Side-chain changes in a nanobody against the terminase small subunit

The starting design is a 118-residue nanobody that sits against a largely helical face of its target, the terminase small subunit. All structures and binding outcomes here are computed rather than measured.

Target sequence: MKKTDTKIKNAQKERELIKKDLIEQLNKKGAIQQFYISLVDDYLSLWDMKNALIEDIELRGVSIEWNNGGGQQGRKKNDSIAELNKTNAQMLKILSELGLRGADIKAVEEDEEL

Starting design: EVQLVESGGGLVQAGGSLRLSCAASGSVSEMVGSRWYRQAPGKQRELVASISSDGSTNYVDSVKGRFTISRDNAENTLYLQMNSLKPEDTAVYYCWDILLGYRTRQYWGQGTQVTVSS

Structure prediction before any mutation:
């Protein structure tokens, strides 16, 4: 069995668990309009992209050699780093729009005594 | 193509019973939202019963003790057992669910008529 196949299966299991958990929380709080539900799919699409970017950084590192084919070469930042940061920021924005951030947990706790 | 199909409605005398079924067809991995609604003539659609993923149930006060919601996860089928029916229960009954799949979506059934005669 290839390690790559096991990693893919584990990632798919985690993905489905995250999806179910997010949908269950939306259902519990009554945020069930289709646009909220579709944001969960958007979040998971970004989660897939985040994992691919992490894999690229692991493979190529944070500093990448470049060569323009005309005798110039050097090193630059892996573009995946900036894209990973943007992706992570967007994922956090979606959680905020869904009301599922830590601040929203505090709002529930403020209901009464802890 | 994914859809919810209700069945089991009909005409019944007051005090009688009916069992409604709502089957999810197509490629569905899981039912997560599971609810029954009803709409009486001239009224707004109202929630009747819900069952969460963990099996917790909730009911509108007017049906507590008379109606029971349940779900068969292996068959992707939602049920509503309706006992001690009253003329006030006359309505079109709709199932509603959030179905996990390639694209997660909420779905409405087409409705099944329940008519309770006095």
């Amino acid at each position: 069995m290839k390690k790559t196949d096991t990693k893919i299966k584990n990632a798919q299991k985690e993905r489905e668990l995250i999806k179910k958990d997010l949908i269950e929380q939306l259902n519990k709080k009554g945020a069930i309009q289709q646009f909220y539900i579709s944001l969960v799919d958007d979040y998971l699409s970004l989660w897939d992209m985040k994992n691919a970017l992490i894999e690229d950084i692991e493979l190529r590192g944070v500093s990448i050699e470049w060569n323009n084919g005309g005798g110039q070469q050097g090193r630059k930042k892996n573009d995946s780093i900036a894209e990973l940061n943007k992706t992570n920021a967007q994922m956090l924005k979606i959680l905020s729009e869904l009301g599922l951030r830590g601040a929203d947990i505090k709002a529930v706790e403020e209901d009464e005594e802890l | 193509e994914v859809q919810l199909v209700e069945s089991g409605g009909g005409l019944v005398q007051a005090g009688g019973s009916l069992r409604l079924s709502c089957a999810a067809s197509g490629s569905v991995s899981e039912m997560v939202g599971s609810r029954w609604y009803r709409q009486a003539p001239g009224k707004q659609r109202e929630l009747v019963a819900s069952i969460s993923s963990d099996g917790s149930t909730n009911y509108v006060d007017s049906v507590k003790g008379r109606f029971t919601i349940s779900r068969d996860n292996a068959e992707n089928t939602l049920y509503l057992q309706m006992n001690s029916l009253k003329p006030e229960d006359t309505a079109v009954y709709y199932c509603w669910d959030i179905l996990l799949g390639y694209r997660t979506r909420q779905y409405w059934g087409q409705g099944t008529q329940v008519t309770v005669s006095s």

Numbering runs sequentially along each chain, not by an antibody scheme. The binder's Val32 in CDR1 and Trp96, Ile98, Leu100 and Thr104 in CDR3 cover a hydrophobic patch formed by target Ile23, Ile32 and Ile37. Around it, binder Glu30 forms a salt bridge with target Lys20, while binder Arg35 and Ser53 hydrogen-bond to target Asn27 and Glu24, respectively. Each step starts from the best design so far and is judged against it.

Step 1. Do L100E and Q106I, both in CDR3, leave predicted binding intact? Result: No, they impair it severely. Binder Leu100 lies against target Lys19, Lys20 and Ile23, while Gln106 hydrogen-bonds to target Ile32 and Gln34. With both replaced, the binder has no reliable placement, and this step cannot divide the blame. Neither change is kept.

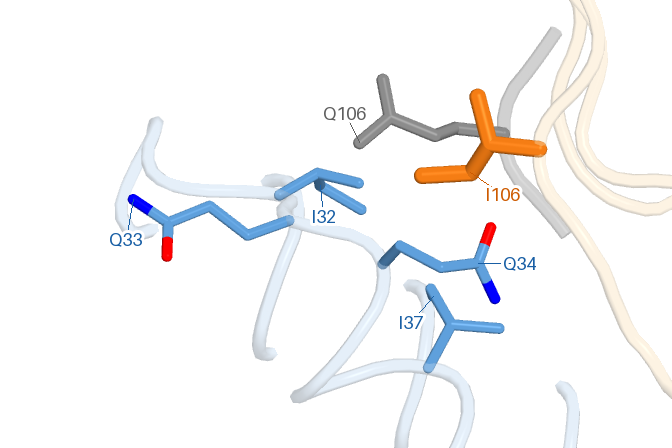
Q106I beside target Ile32, Gln33, Gln34 and Ile37, with the old side chain gray, the new one orange and target residues blue. Only one of the repeated predictions is pictured each time, with dashes for its possible hydrogen bonds; the text follows the consensus of the predictions, so the two can differ.

Step 2. How does predicted affinity respond to L100E alone? Result: It falls sharply, and the change is dropped. Glutamate might seem suited to target Lys19 and Lys20, but no dependable complex emerges. In this design, leucine's nonpolar contact with the lysine stems and Ile23 probably matters more than a complementary charge.

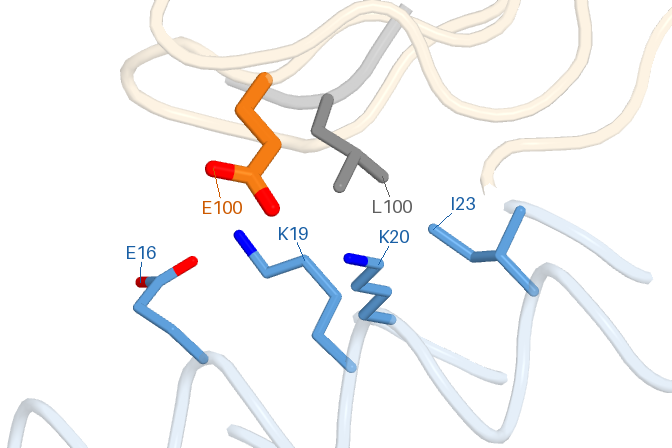
L100E with target Glu16, Lys19, Lys20 and Ile23.

Step 3. If the binder carried V32Y and L99I, would its predicted binding get stronger? Result: No, it would weaken greatly. Binder Val32 rests on target Ile23 and Glu24, whereas Leu99 in CDR3 has no lasting contact. That makes the bulky tyrosine the likelier cause, though the changes are not separated and the new pose is uncertain. Both are discarded.

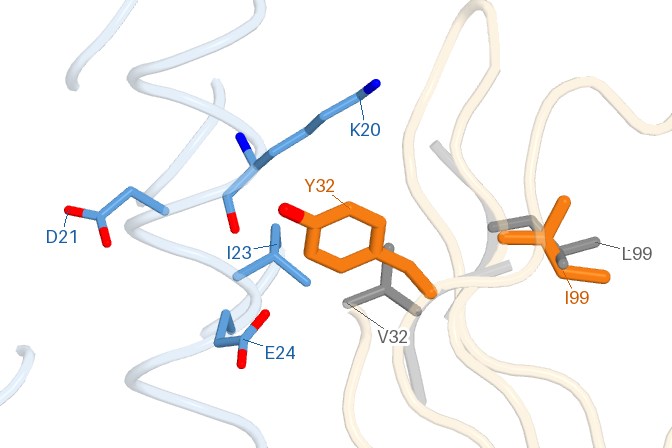
V32Y and L99I with target Lys20, Asp21, Ile23 and Glu24.

Step 4. Does Q106L leave predicted binding intact? Result: No, it impairs it. Leucine cannot reproduce the hydrogen bond from the binder's glutamine side chain to the backbone of target Ile32. That loss may contribute, but there is no trustworthy pose to confirm it. Gln106 stays.

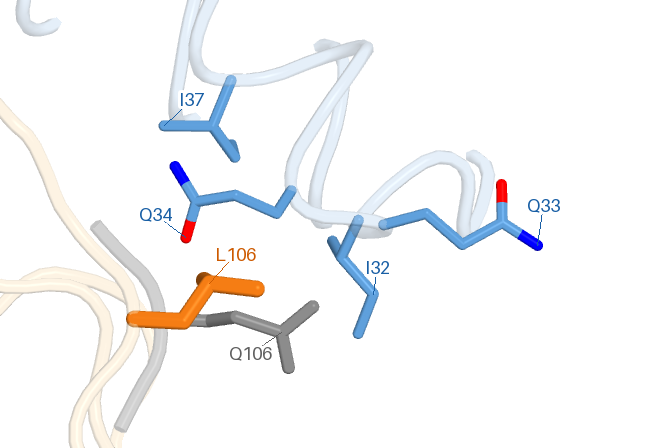
Q106L with target Ile32, Gln33, Gln34 and Ile37.

Step 5. What happens to predicted affinity with V32T? Result: It falls. Threonine has nearly valine's shape but trades a methyl for a hydroxyl, which plausibly suits the nonpolar target Ile23 less well. The binder's placement becomes uncertain, and valine is retained.

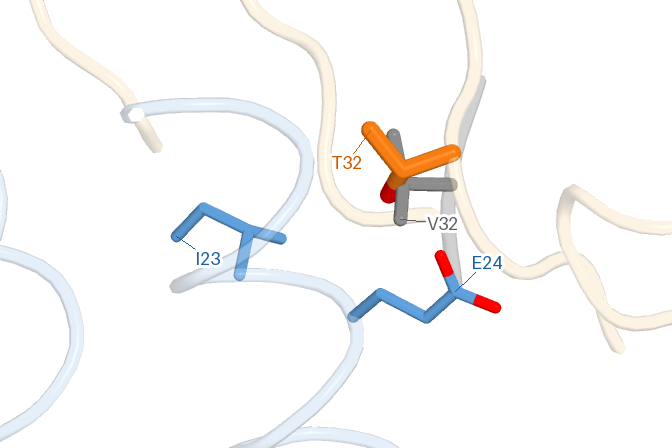
V32T with target Ile23 and Glu24.

Step 6. Would I98Q strengthen predicted binding? Result: No, it would weaken it considerably. Binder Ile98 spans target Ile23 and Ile37 in the middle of the patch. Burying a polar amide there is probably costly, and no convincing arrangement is found. The starting design remains the best design so far.

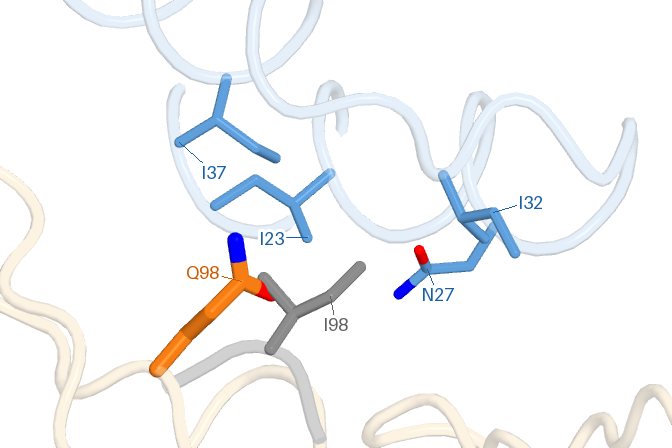
I98Q with target Ile23, Asn27, Ile32 and Ile37.

Step 7. Do G33I and Q106I leave predicted binding intact? Result: Yes, and they improve it. In CDR1, Gly33 only grazes target Asn27, whereas isoleucine reaches both Asn27 and Ile23. Binder Ile106 gives up glutamine's side-chain hydrogen bond but keeps the backbone bond to target Gln34 and nestles against Ile32, Gln33, Gln34 and Ile37. Binder Ile98 also shifts from target Ile37 to Ile32. Fuller nonpolar coverage may explain the gain, though neither change can be credited alone. Both are carried forward.

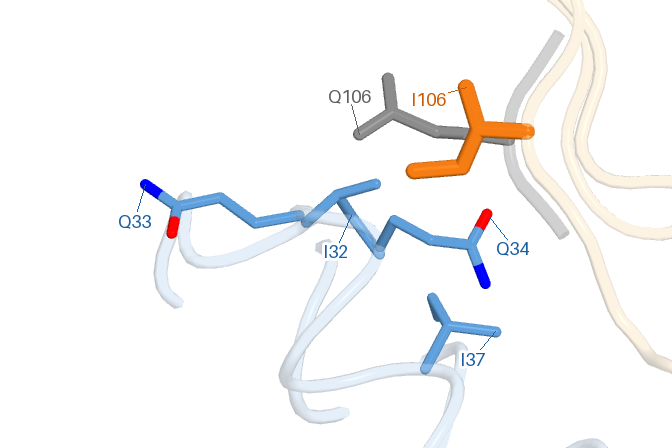
Q106I with target Ile32, Gln33, Gln34 and Ile37.

Step 8. How does V32Y, made on this design, affect predicted affinity? Result: It falls steeply. Binder Val32 touches target Ile23, and with tyrosine the binder finds no settled position. The larger ring may not fit the interface as it is arranged here, so the change is set aside.

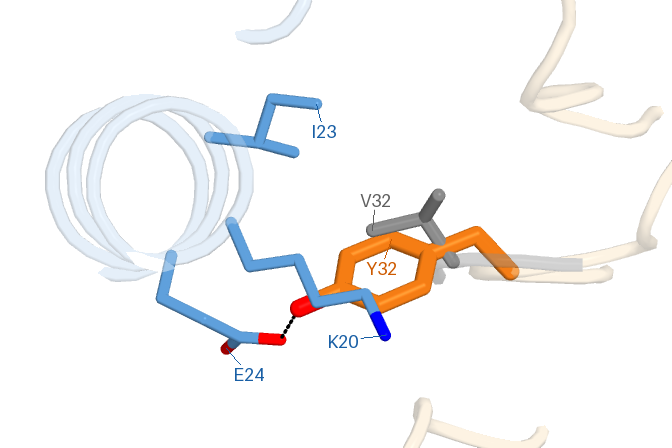
V32Y with target Lys20, Ile23 and Glu24.

Step 9. If the binder carried I33G and T104I, would its predicted binding get stronger? Result: No, it would become much weaker. Glycine removes the side chain that meets target Ile23 and Asn27, while T104I removes a hydroxyl that hydrogen-bonds to target Asp41. Either loss could matter, and the resulting complex is too uncertain to interpret. Neither change is kept.

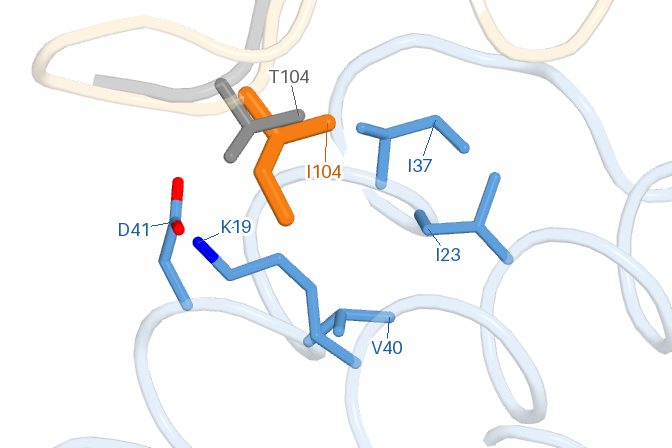
T104I with target Lys19, Ile23, Ile37, Val40 and Asp41.

Step 10. Does S53K in CDR2 leave predicted binding intact? Result: No, it impairs it badly. Binder Ser53 hydrogen-bonds to target Glu24 through both backbone and side chain. Lysine offers a complementary charge but may be too long for so close an approach, and no reliable pose results. Serine stays.

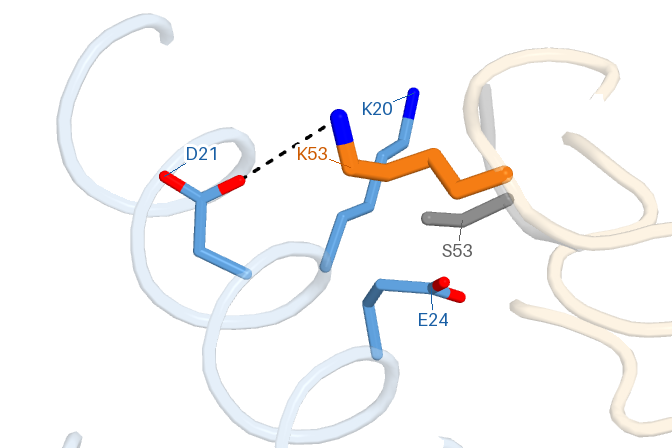
S53K with target Lys20, Asp21 and Glu24.

Step 11. What do E30Q and R35H, both in CDR1, do to predicted affinity? Result: It drops sharply. Neutralizing binder Glu30 should ease repulsion from target Glu16 but sacrifices the salt bridge to Lys20, and histidine may be too short to copy arginine's bond to target Asn27. The binder cannot be placed with confidence, the cause stays unresolved, and both changes are dropped.

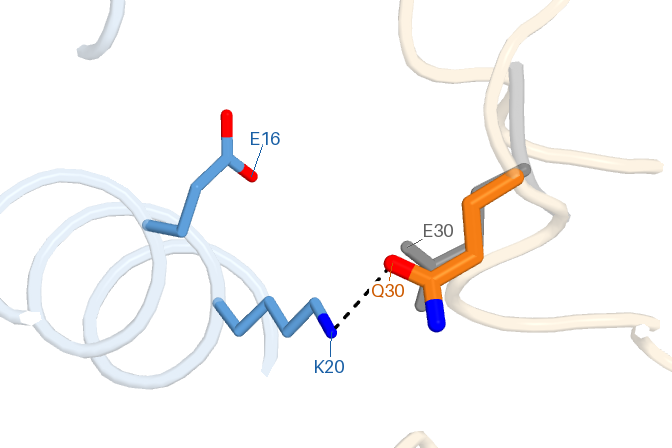
E30Q with target Glu16 and Lys20.

Step 12. Would S53T with L100E strengthen predicted binding? Result: Yes, it would get stronger. Binder Thr53 preserves the hydrogen bonds to target Glu24 and adds packing against it. Leu100 by now only brushes target Lys19 and Lys20, and Glu100 forms a salt bridge with Lys19 despite the nearby negative Glu16. Elsewhere, binder Arg103 gains salt bridges to target Asp41 and Asp42, while Ile98 leaves target Ile23. Leucine may have less to lose than in step 2, but the two changes' shares are unknown. Both are carried forward.

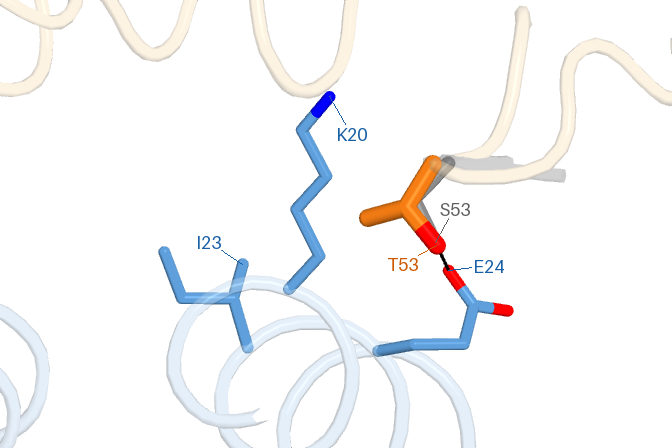
S53T with target Lys20, Ile23 and Glu24.

Step 13. Do R35M and S52D leave predicted binding intact? Result: No, they impair it greatly. Binder Met35 loses arginine's hydrogen bond to target Asn27. In CDR2, Asp52 replaces a scarcely engaged serine and does bond to Asn27, but it brings negative charge close to target Glu24, and binder Thr53 loses its backbone bond to that glutamate. These costs seem to outweigh the new bond, and the pair is rejected.

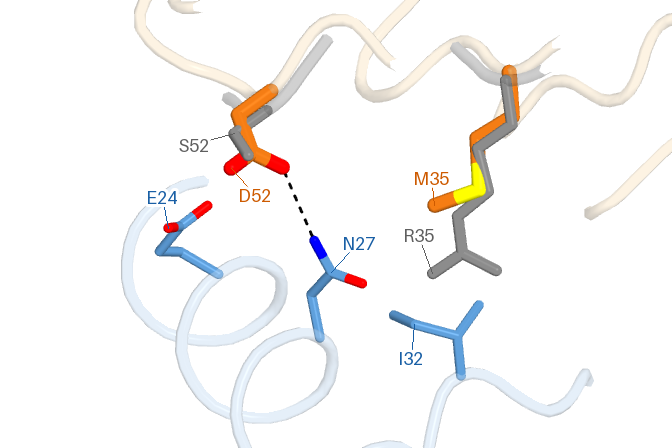
S52D and R35M with target Glu24, Asn27 and Ile32.

Step 14. How does predicted affinity respond to R103M in CDR3? Result: It falls a long way. Arginine pairs with target Asp41 and Asp42, whereas methionine, long but uncharged, hardly reaches Asp41. This single change suggests that the salt bridges contribute substantially. Arg103 stays.

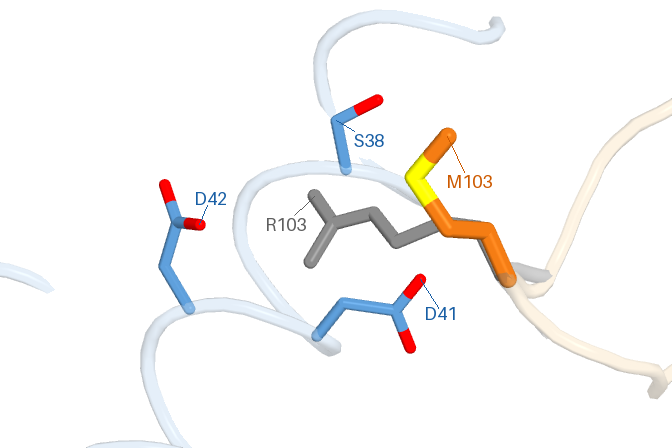
R103M with target Ser38, Asp41 and Asp42.

Step 15. If the best design so far carried V32Y, would its predicted binding get stronger? Result: Yes, it would, and the change is kept. Valine meets only target Ile23, while tyrosine lies along Lys19, Lys20 and Ile23 and hydrogen-bonds to Glu16. Binder Ile98 also regains target Ile37, and Thr53 reaches target Ile23. The background differs from step 8 only by S53T and L100E, so one or both presumably accommodate the ring, perhaps by freeing space near the lysines.

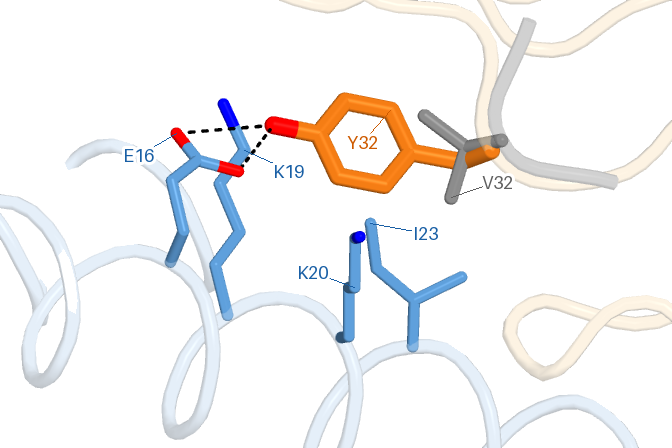
V32Y with target Glu16, Lys19, Lys20 and Ile23.

Step 16. Does M31N in CDR1 leave predicted binding intact? Result: Yes, essentially untouched. Neither methionine nor asparagine makes a persistent contact with the target, which fits the lack of effect. Met31 is retained.

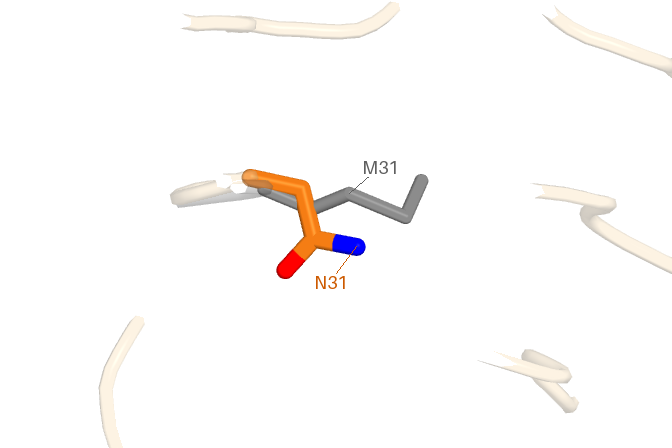
M31N, with no target residue close enough to be drawn.

The best design overall comes from step 15 and carries V32Y, G33I, S53T, L100E and Q106I. It is predicted to bind far better than the starting design, with moderate confidence in its modelled interface.

Final design: EVQLVESGGGLVQAGGSLRLSCAASGSVSEMYISRWYRQAPGKQRELVASISTDGSTNYVDSVKGRFTISRDNAENTLYLQMNSLKPEDTAVYYCWDILEGYRTRIYWGQGTQVTVSS

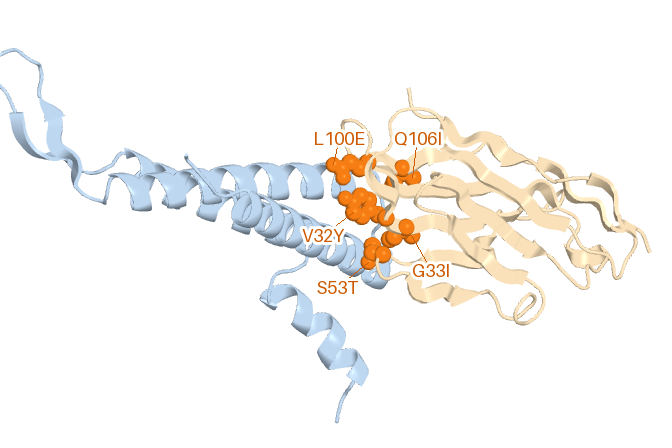
The whole final complex, with the target pale blue, the binder pale orange and side chains that differ from the start as orange spheres.

Against this target, the predictions favor nonpolar cover for Ile23, Ile32 and Ile37, supplied by binder Ile33, Trp96, Ile98 and Ile106. Around that core they favor small hydroxyl side chains at binder positions 53 and 104, facing target Glu24 and Asp41, and a long hydrogen-bond donor at 35 for target Asn27. Charges pair at the rim: binder Glu30 with target Lys20, Glu100 with target Lys19, and Arg103 with target Asp41 and Asp42.

Some preferences depend on context. Binder Glu100 is favored only in designs that also have Ile33, Thr53 and Ile106, and Tyr32 only once Thr53 and Glu100 are present. In the backgrounds tried, the predictions argue against threonine at binder position 32, lysine at 53, glutamine at 98, leucine at 106 and loss of the positive charge at 103. Less directly, they also warn against placing an acid beside target Glu24.